# Designing an antibody Fv against a Streptomyces DUF5133 protein

The target is a DUF5133 domain-containing protein from Streptomyces, possibly one domain of it: MVTPLPHVLRALLARHAEACARRLEGDTTASRRALDDAGYTLCVTTGTRSVEEALARADVLLAAARGRHSEGPSPALTSPAAGGGRPAGCPGAGRP

The starting binder is an antibody Fv: VH: EVQLQQSGAELVRPGASVKLSCKASGYTFTLLIIHWVKQTPVHGLEWIGAITPYYGITVYNQKFKGKATLTADISSTTAYMELRSLTSEDSAVYFCISLVNSPYGAYWGQGTTLTVSS VL: DIVMTQSPSSLAVSAGEKVTLSCKSSQSLLSDTGEHNDLAWYQQKPGLSPTLLIYWESTRYSGVPDRFTGSGSGTDFTLTITSVQAEDLAVYYCKQDRFPTTFGGGTKLEIK

The predicted pose of the binder on its target:
Amino acid sequence: MVTPLPHVLRALLARHAEACARRLEGDTTASRRALDDAGYTLCVTTGTRSVEEALARADVLLAAARGRHSEGPSPALTSPAAGGGRPAGCPGAGRP
Amino acid sequence: EVQLQQSGAELVRPGASVKLSCKASGYTFTLLIIHWVKQTPVHGLEWIGAITPYYGITVYNQKFKGKATLTADISSTTAYMELRSLTSEDSAVYFCISLVNSPYGAYWGQGTTLTVSS
Amino acid sequence: DIVMTQSPSSLAVSAGEKVTLSCKSSQSLLSDTGEHNDLAWYQQKPGLSPTLLIYWESTRYSGVPDRFTGSGSGTDFTLTITSVQAEDLAVYYCKQDRFPTTFGGGTKLEIK
Repeated sequence: MVTPLPHVLRALLARHAEACARRLEGDTTASRRALDDAGYTLCVTTGTRSVEEALARADVLLAAARGRHSEGPSPALTSPAAGGGRPAGCPGAGRP
Repeated sequence: EVQLQQSGAELVRPGASVKLSCKASGYTFTLLIIHWVKQTPVHGLEWIGAITPYYGITVYNQKFKGKATLTADISSTTAYMELRSLTSEDSAVYFCISLVNSPYGAYWGQGTTLTVSS
Repeated sequence: DIVMTQSPSSLAVSAGEKVTLSCKSSQSLLSDTGEHNDLAWYQQKPGLSPTLLIYWESTRYSGVPDRFTGSGSGTDFTLTITSVQAEDLAVYYCKQDRFPTTFGGGTKLEIK
């Protein structure tokens, strides 16, 4: 219900990017879990059912934050803010 | 199901560069993790490196740093590998591989044969 | 780098026979949690790209026939094919999943 603050969302995207980087450095049990966990957190925070949807919503929310003119968007942060791996739905949503 | 379509065979001269492509379909491209592997009769399968298309993060096997450069184009759902300063030792079949995290899967392209000949 | 050693380099068997392919790693592949070994097996049929058979040492990938069995622990791993079929003609590779990922040299299986 509550829209996440832009800096919180950017931190979660950074965590997801780090988990993706670990997957590149090894197709291990640990790196697979790290990516699933980061994806789950994105899903919960954005209120979405899949990592694909979570990343799309994050991109929209960050673009809206940059596009707002209420104070001048002088901190036009360039964010490479879309993408990531797709587990089947949100990771952990169907965890045993 | 992920499908990877690689570019056609290449015949190039020593010293040149070549850019091989790997077009993905059947899955959201920005969620794939794309690896590249070299296959020769003498050395078998050797891992070159990998890229996350969404973030553009790359890692390389130390053996291939300076030889290979990995990129991705989200709009065309295509990953690329550029090989520079080609020698006969670069003649090989090159595969792209997509990893899907959940459910786990590893899907290989059909391979691209590169021949470096004077 | 973790060295992966496969043996034998090739073998030929009659259809219906049981075969055992060996893969040894220079370091333990047991995951940090102790739950899995980070090892996969791939099959490459002539003229085709490799396909995934086994991951986590012993988990069959979807659609892989149950005649393919992965086992082992530590540094010693085995792919067993309990009743070899003509379509099993291939080179079989093991792969360790750590950084940098490395493959065994392969075992060529021929059917007499």

The site is mostly helical. It runs from target L13 to D36, including a loop at D27 and T28, and takes in a further helical stretch from V51 to D59. Binder residues carry H: for the heavy chain or L: for the light chain and are numbered sequentially along each; target residues have no prefix. All structures and binding effects described here come from computation, and none is an experimental measurement.

At the start, CDR-H1 meets V51 and E52, CDR-H2 covers the helix from H16 to E25, and H:N101 of CDR-H3 hydrogen-bonds to R23, D36 and the backbone of R32. The light chain gathers around the loop.

## CDR-H1 and the target loop

Candidate 1 makes the substitution H:T30K and is predicted to bind more tightly than the starting design. Neither threonine nor lysine at this CDR-H1 position holds a steady target contact, and L:D38 loses a hydrogen bond to T29, so the contacts do not explain the gain. H:T30K is carried forward.

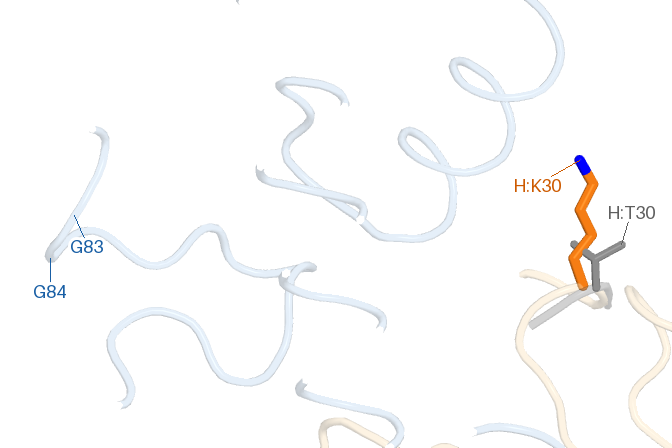
H:T30K near target G83 and G84, with the old side chain in gray, the new one in orange and target residues in blue. Only one of the repeated predictions is pictured each time, with dashes for its possible hydrogen bonds; the text follows the consensus of the predictions, so the two can differ.

Candidate 2 adds H:V100D and L:D97K, which together are predicted to stabilize the complex. In CDR-L3, L:D97 has a backbone hydrogen bond with D27 but puts one carboxylate beside another. Lysine trades that arrangement for a salt bridge with D27, though it lies near the positive R32. In CDR-H3, H:D100 grazes R23, where valine had no steady contact. The pose shifts: L:D32 gains contact with T28 and hydrogen bonds to T29, while CDR-H2 gives up some contact with C20, L24 and E25. Better charge matching at D27 is a plausible cause, but neither substitution is tested alone. Both are kept.

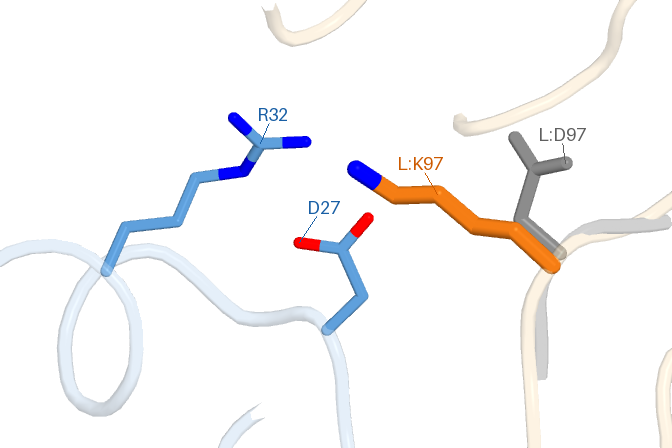
L:D97K with target D27 and R32, the old binder laid onto the new pose.

## CDR-L3, CDR-H2 and the helix ending at E25

With L:N37S and L:F99H, candidate 3 is predicted to bind more weakly than the best design so far. Position L:37 in CDR-L1 has no steady target contact either way. L:F99 rests against E25, which histidine only brushes. In the shifted pose, L:K97 gains a hydrogen bond to the D27 backbone, but H:I33 leaves R23. The loss cannot be assigned to either substitution, and candidate 2 stays in place.

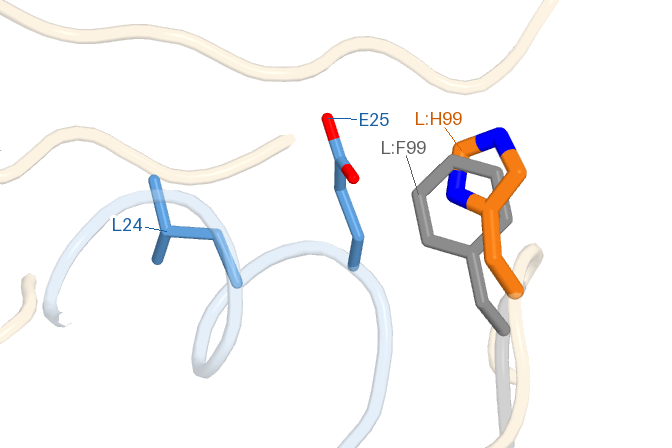
L:F99H beside target L24 and E25.

Candidate 4 pairs H:T52F with L:F99H, and predicted binding is about unchanged. In CDR-H2, threonine touches L24, whereas the larger phenylalanine lies against C20. Histidine keeps the E25 contact here. The pose moves, and H:K30 loses a salt bridge to D59 that it makes in candidate 2. Exchanging one nonpolar contact for another may bring little net benefit, and neither substitution is retained.

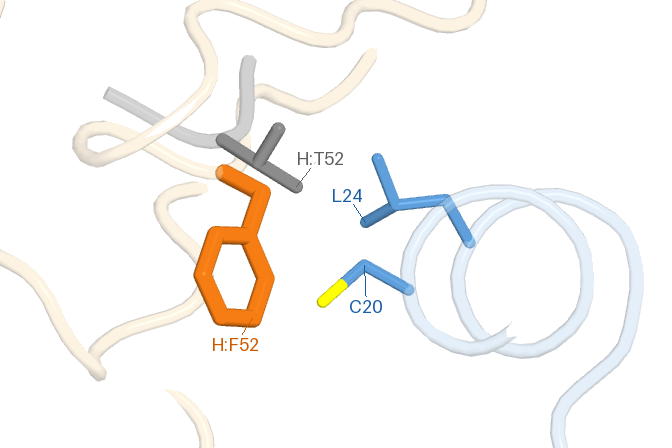
H:T52F with target C20 and L24.

## The heavy chain against V51 to D59

H:Y27V and L:T33N, in candidate 5, leave the predicted stability much as it is. The CDR-H1 tyrosine leans on E52, while the shorter valine has no steady contact. In CDR-L1, asparagine preserves threonine's contact with T29 and adds a hydrogen bond, and the pose shifts. The loss and gain may cancel, or both may be minor. Candidate 2 remains the best design so far.

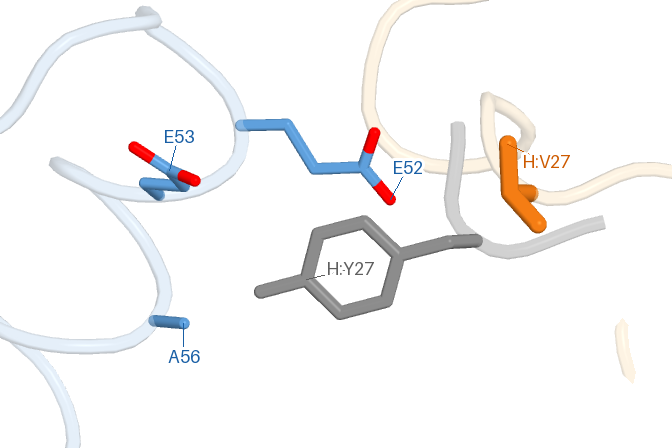
H:Y27V near target E52, E53 and A56.

Candidate 6 introduces H:L31K and L:F99Y and is predicted to bind far more weakly. H:L31 sits against both V51 and E52; lysine forms a salt bridge with E52 but leaves V51. L:Y99 still meets E25. As the pose shifts, H:I33 loses R23, and L:D32 loses contact with T29 and a hydrogen bond to the A30 backbone. An exposed salt bridge may be poor compensation for leucine's hydrophobic contact, although the tyrosine could also contribute. Both are discarded.

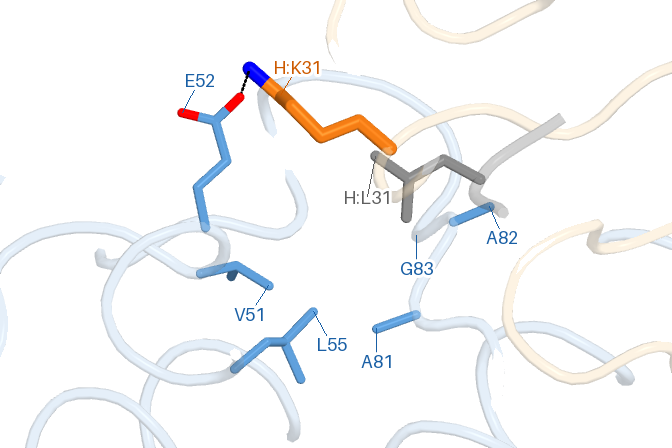
H:L31K with target V51, E52 and L55 among the residues drawn.

In candidate 7, H:Y54G and H:I57M are predicted to destabilize the complex severely. Beforehand, H:Y54 lies against L55 and D59 and hydrogen-bonds to D59, while H:I57 covers A17 and A21. The variant cannot be placed reliably on the target, so its contacts are unknown. Glycine removes the entire tyrosine side chain and methionine is more flexible than isoleucine, so either could undermine CDR-H2. Neither is kept.

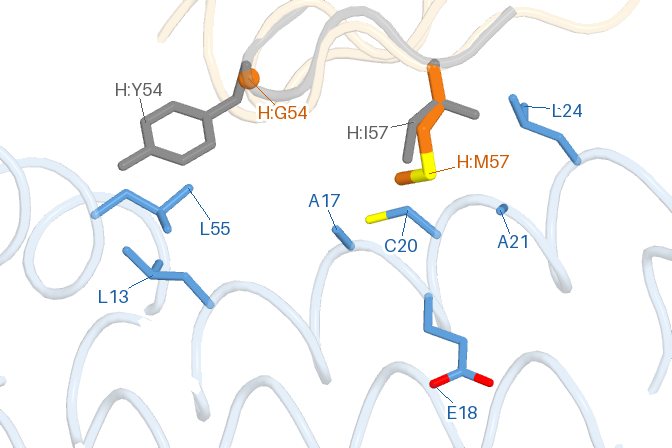
H:Y54G and H:I57M laid onto the earlier design's pose, near target A17, C20, A21, L24 and L55.

## CDR-H3 and the contact at E25

Candidate 8 combines H:T52F with H:G105P and is predicted to bind more tightly. As in candidate 4, phenylalanine moves the contact from L24 to C20, and the H:K30 salt bridge disappears in a shifted pose. Position H:105 has no steady target contact before or after, yet nearby H:N101 now lies against R32 and regains hydrogen bonds to R23 and the R32 backbone. Proline restricts the backbone that glycine leaves flexible, so it may hold CDR-H3 in a useful shape, though its effect is not isolated. This becomes the best design so far.

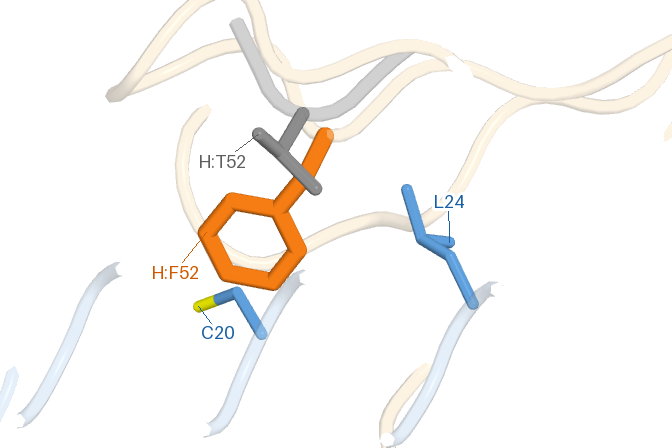
H:T52F between target C20 and L24.

For candidate 9, carrying H:A106D and L:F99H, predicted binding hardly moves. Neither alanine nor aspartate at H:106 in CDR-H3 engages the target steadily, and histidine thins the contact with E25. Such small changes fit the flat result, and the pair is set aside.

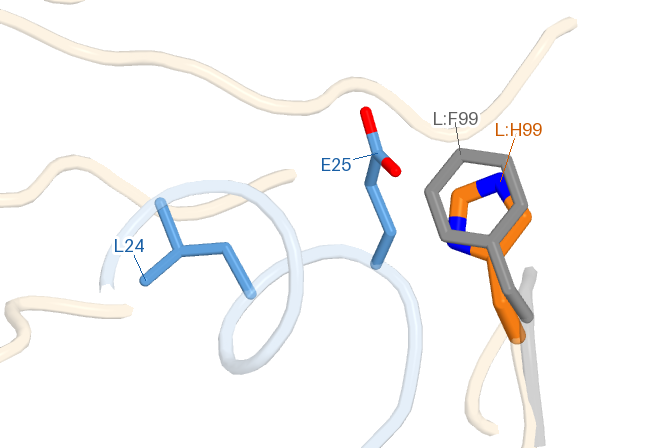
L:F99H near target L24 and E25.

Candidate 10 applies L:N37S and L:F99H to candidate 8, with no appreciable change in predicted stability. Again L:37 has no steady contact and histidine only skims E25. The same pair was unfavorable in candidate 3, where the pose shifted, so its effect seems to depend on the rest of the binder. It is not adopted.

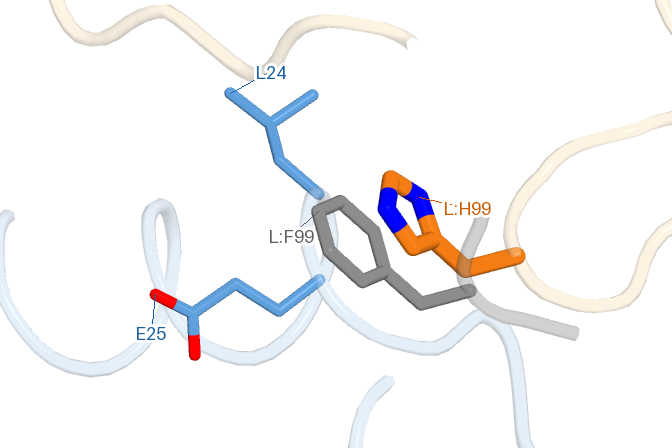
L:F99H with target L24 and E25.

H:L99I and L:F99H make up candidate 11, which is predicted to bind about as tightly as candidate 8. At H:99 in CDR-H3, leucine and its isomer isoleucine both sit at the very edge of R23. The light-chain histidine again has less contact with E25. Candidate 8 stands.

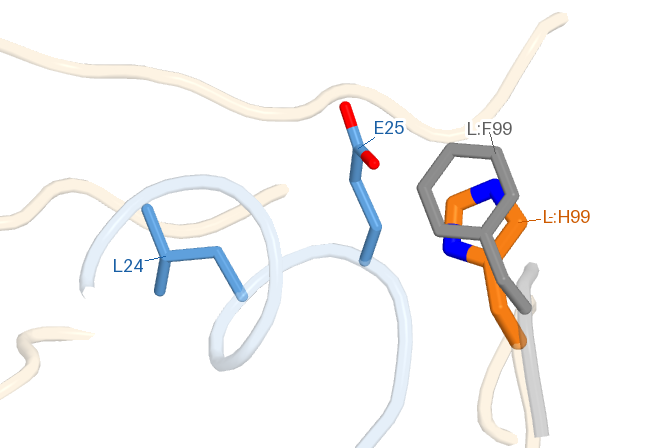
L:F99H next to target L24 and E25.

Candidate 12 tests L:F99H alone, and the predicted effect is essentially neutral. Phenylalanine's contact with E25 fades to a light touch without evident cost, suggesting that it contributes little in this background. Phenylalanine stays.

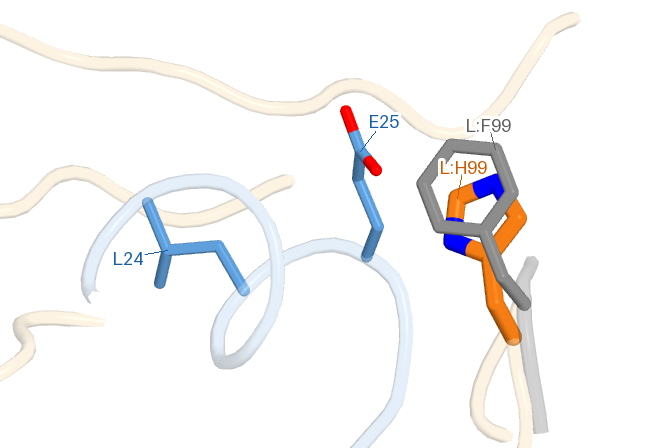
L:F99H alongside target L24 and E25.

## The heavy chain over L13 to L24, and L:97 at the loop

Candidate 13, with H:I51E and H:V59P, is predicted to destabilize the complex greatly. H:I51 just reaches L24 and glutamate has no steady contact, while proline keeps valine's contact with L24. The larger changes lie elsewhere in a shifted pose: H:T28 loses E52, H:L31 loses V51 and H:I33 loses R23, despite new contacts from H:Y27 to E52 and H:K30 to D59. Position H:51 usually faces into an antibody's core, so a charge there, or a proline in the neighboring strand, may distort CDR-H2. Both are dropped.

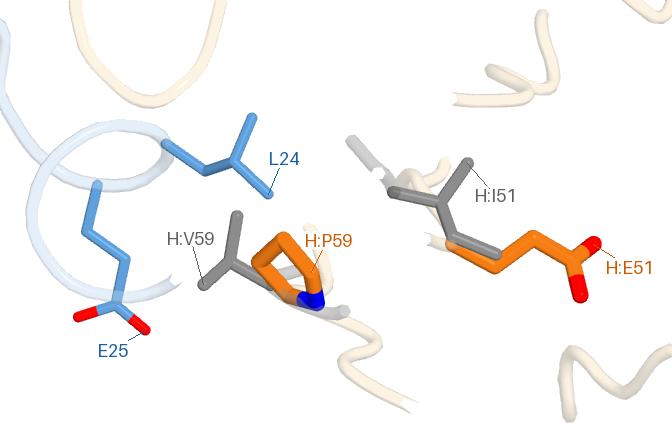
H:V59P and H:I51E near target L24 and E25.

A much weaker complex is predicted for candidate 14, which makes H:Y54V and L:K97Y. Valine only grazes C20 and L55 and cannot replace tyrosine's hydrogen bond to D59. L:Y97 still touches D27, but the salt bridge goes, along with the like charge near R32. The pose shifts, bringing H:F52 onto L24 and L35, while H:N101 loses L35 and L:D32 loses T28 and a hydrogen bond to the T29 backbone. Each substitution removes a polar interaction, so either may be responsible. Neither is carried forward.

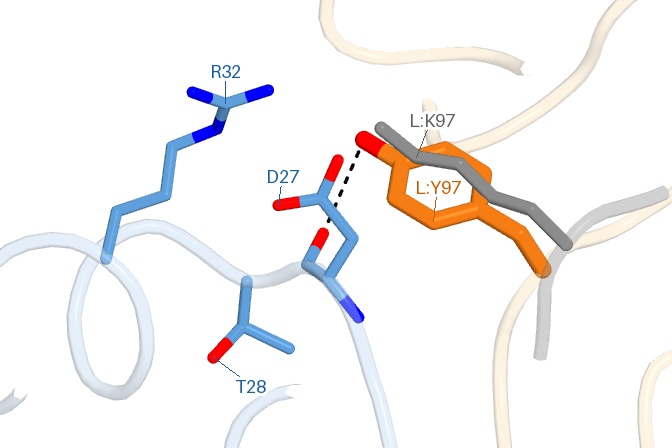
L:K97Y with target D27, T28 and R32.

Candidate 15 changes only H:Y55F and is predicted to bind far more weakly. The CDR-H2 tyrosine hydrogen-bonds to H16 and the L13 backbone while its ring lies over H16, A17 and C20. Phenylalanine makes neither bond, and the binder adopts a different pose with the ring against L13, A14 and A17. Since only a hydroxyl is removed, that group appears to fix the binder's position on this helix. Tyrosine is retained.

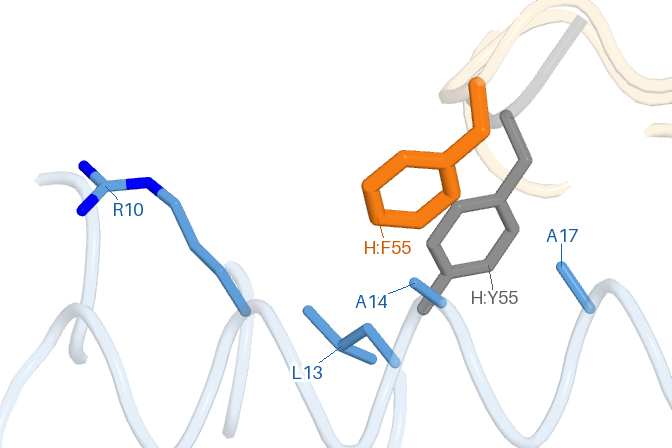
H:Y55F with target R10, L13, A14 and A17, the old binder laid onto the new pose.

## Around R23

The single substitution H:I33L in candidate 16 is predicted to destabilize the complex. Both isomers contact R23 and L24 from CDR-H1. However, H:N101 loses its contact and backbone hydrogen bond with R32, and H:T28 loses a hydrogen bond to E52, although the salt bridge from H:K30 to D59 returns. Isoleucine's branching close to the backbone may support the surrounding loops better, and it stays.

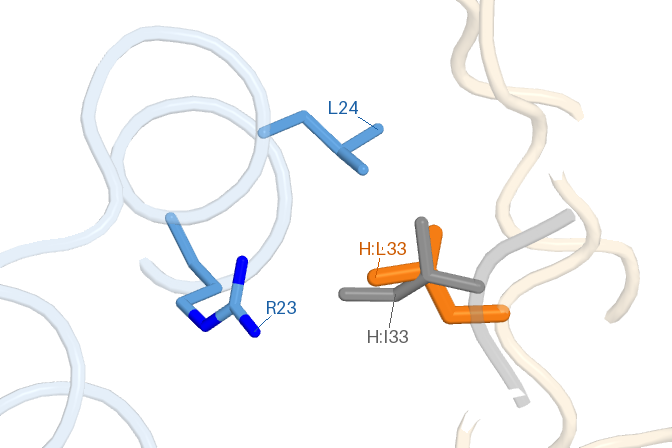
H:I33L against target R23 and L24.

Candidate 17 brings together H:L99I and H:A106D and is predicted to bind more tightly than candidate 8. H:99 still only brushes R23, and H:106 has no steady contact, so the contacts offer no explanation. Each substitution was neutral alongside L:F99H; together they may subtly favor the bound shape of CDR-H3. Both enter the best design so far.

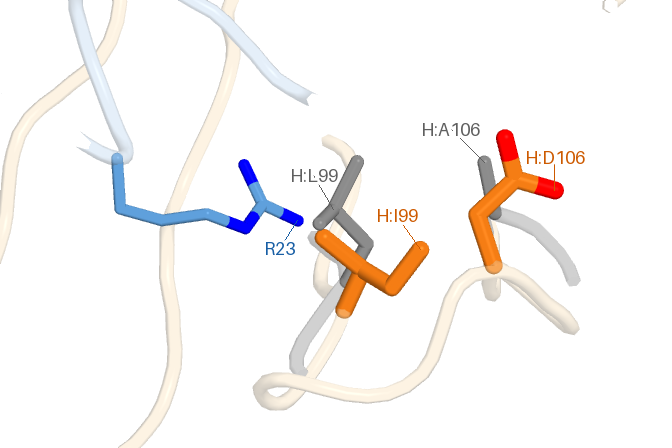
H:L99I and H:A106D near target R23.

Candidate 18 makes H:I99R and is predicted to bind more weakly. Where isoleucine merely skims R23, arginine forms a salt bridge with D27 but brings its positive charge close to R23. D27 already has L:K97 as a partner, so repulsion plausibly outweighs the extra bridge. Isoleucine is kept.

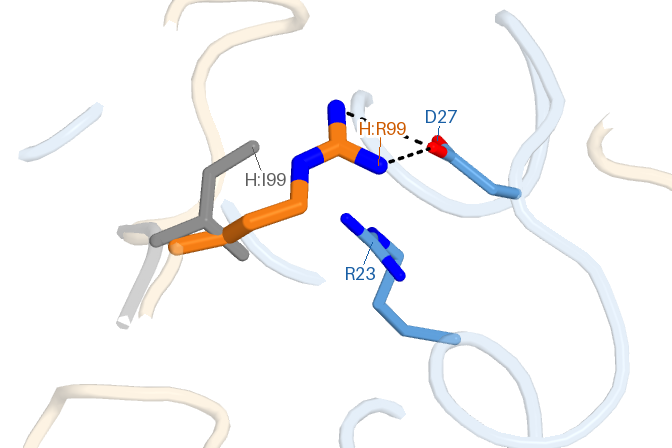
H:I99R with target R23 and D27.

## What the target wants from a binder

The best design overall is candidate 17: VH: EVQLQQSGAELVRPGASVKLSCKASGYTFKLLIIHWVKQTPVHGLEWIGAIFPYYGITVYNQKFKGKATLTADISSTTAYMELRSLTSEDSAVYFCISIDNSPYPDYWGQGTTLTVSS VL: DIVMTQSPSSLAVSAGEKVTLSCKSSQSLLSDTGEHNDLAWYQQKPGLSPTLLIYWESTRYSGVPDRFTGSGSGTDFTLTITSVQAEDLAVYYCKQKRFPTTFGGGTKLEIK

It carries H:T30K, H:T52F, H:L99I, H:V100D, H:G105P, H:A106D and L:D97K. It is predicted to bind far more tightly than the starting design, with a confidently modelled interface.

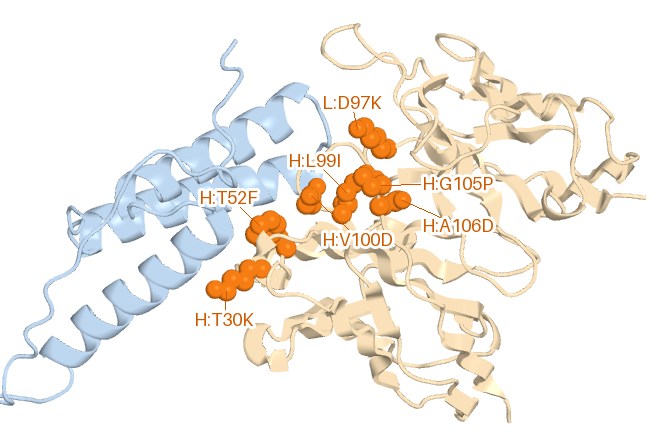
The final complex, with the target in pale blue, the binder in pale orange and side chains that differ from the start as orange spheres.

The predictions favor hydrophobic cover for the helices, held in place by hydrogen bonds. The clearest preferences are tyrosine at H:55, for H16 and the L13 backbone, and isoleucine at H:33, against R23 and L24. Paired substitutions also point to tyrosine at H:54 for L55 and D59, and leucine at H:31 for V51. H:F52, H:I57 and H:V59 complete the nonpolar surface over A17, C20, A21 and L24.

Around the loop, the predictions favor polar partners: lysine at L:97 for D27, aspartate at L:32 for T29 and the nearby backbone, and asparagine at H:101 for R23, R32 and D36, with H:P105 possibly steadying it. H:99 does better with an aliphatic side chain than with arginine, while L:99 tolerates histidine in the later background.

The changes to avoid, on these predictions, are removing the H:Y55 hydroxyl, swapping H:I33 for leucine and placing a positive charge at H:99 beside R23. Shrinking H:Y54, charging H:31 or H:51, and putting proline at H:59 also look risky, although each is seen only in combination.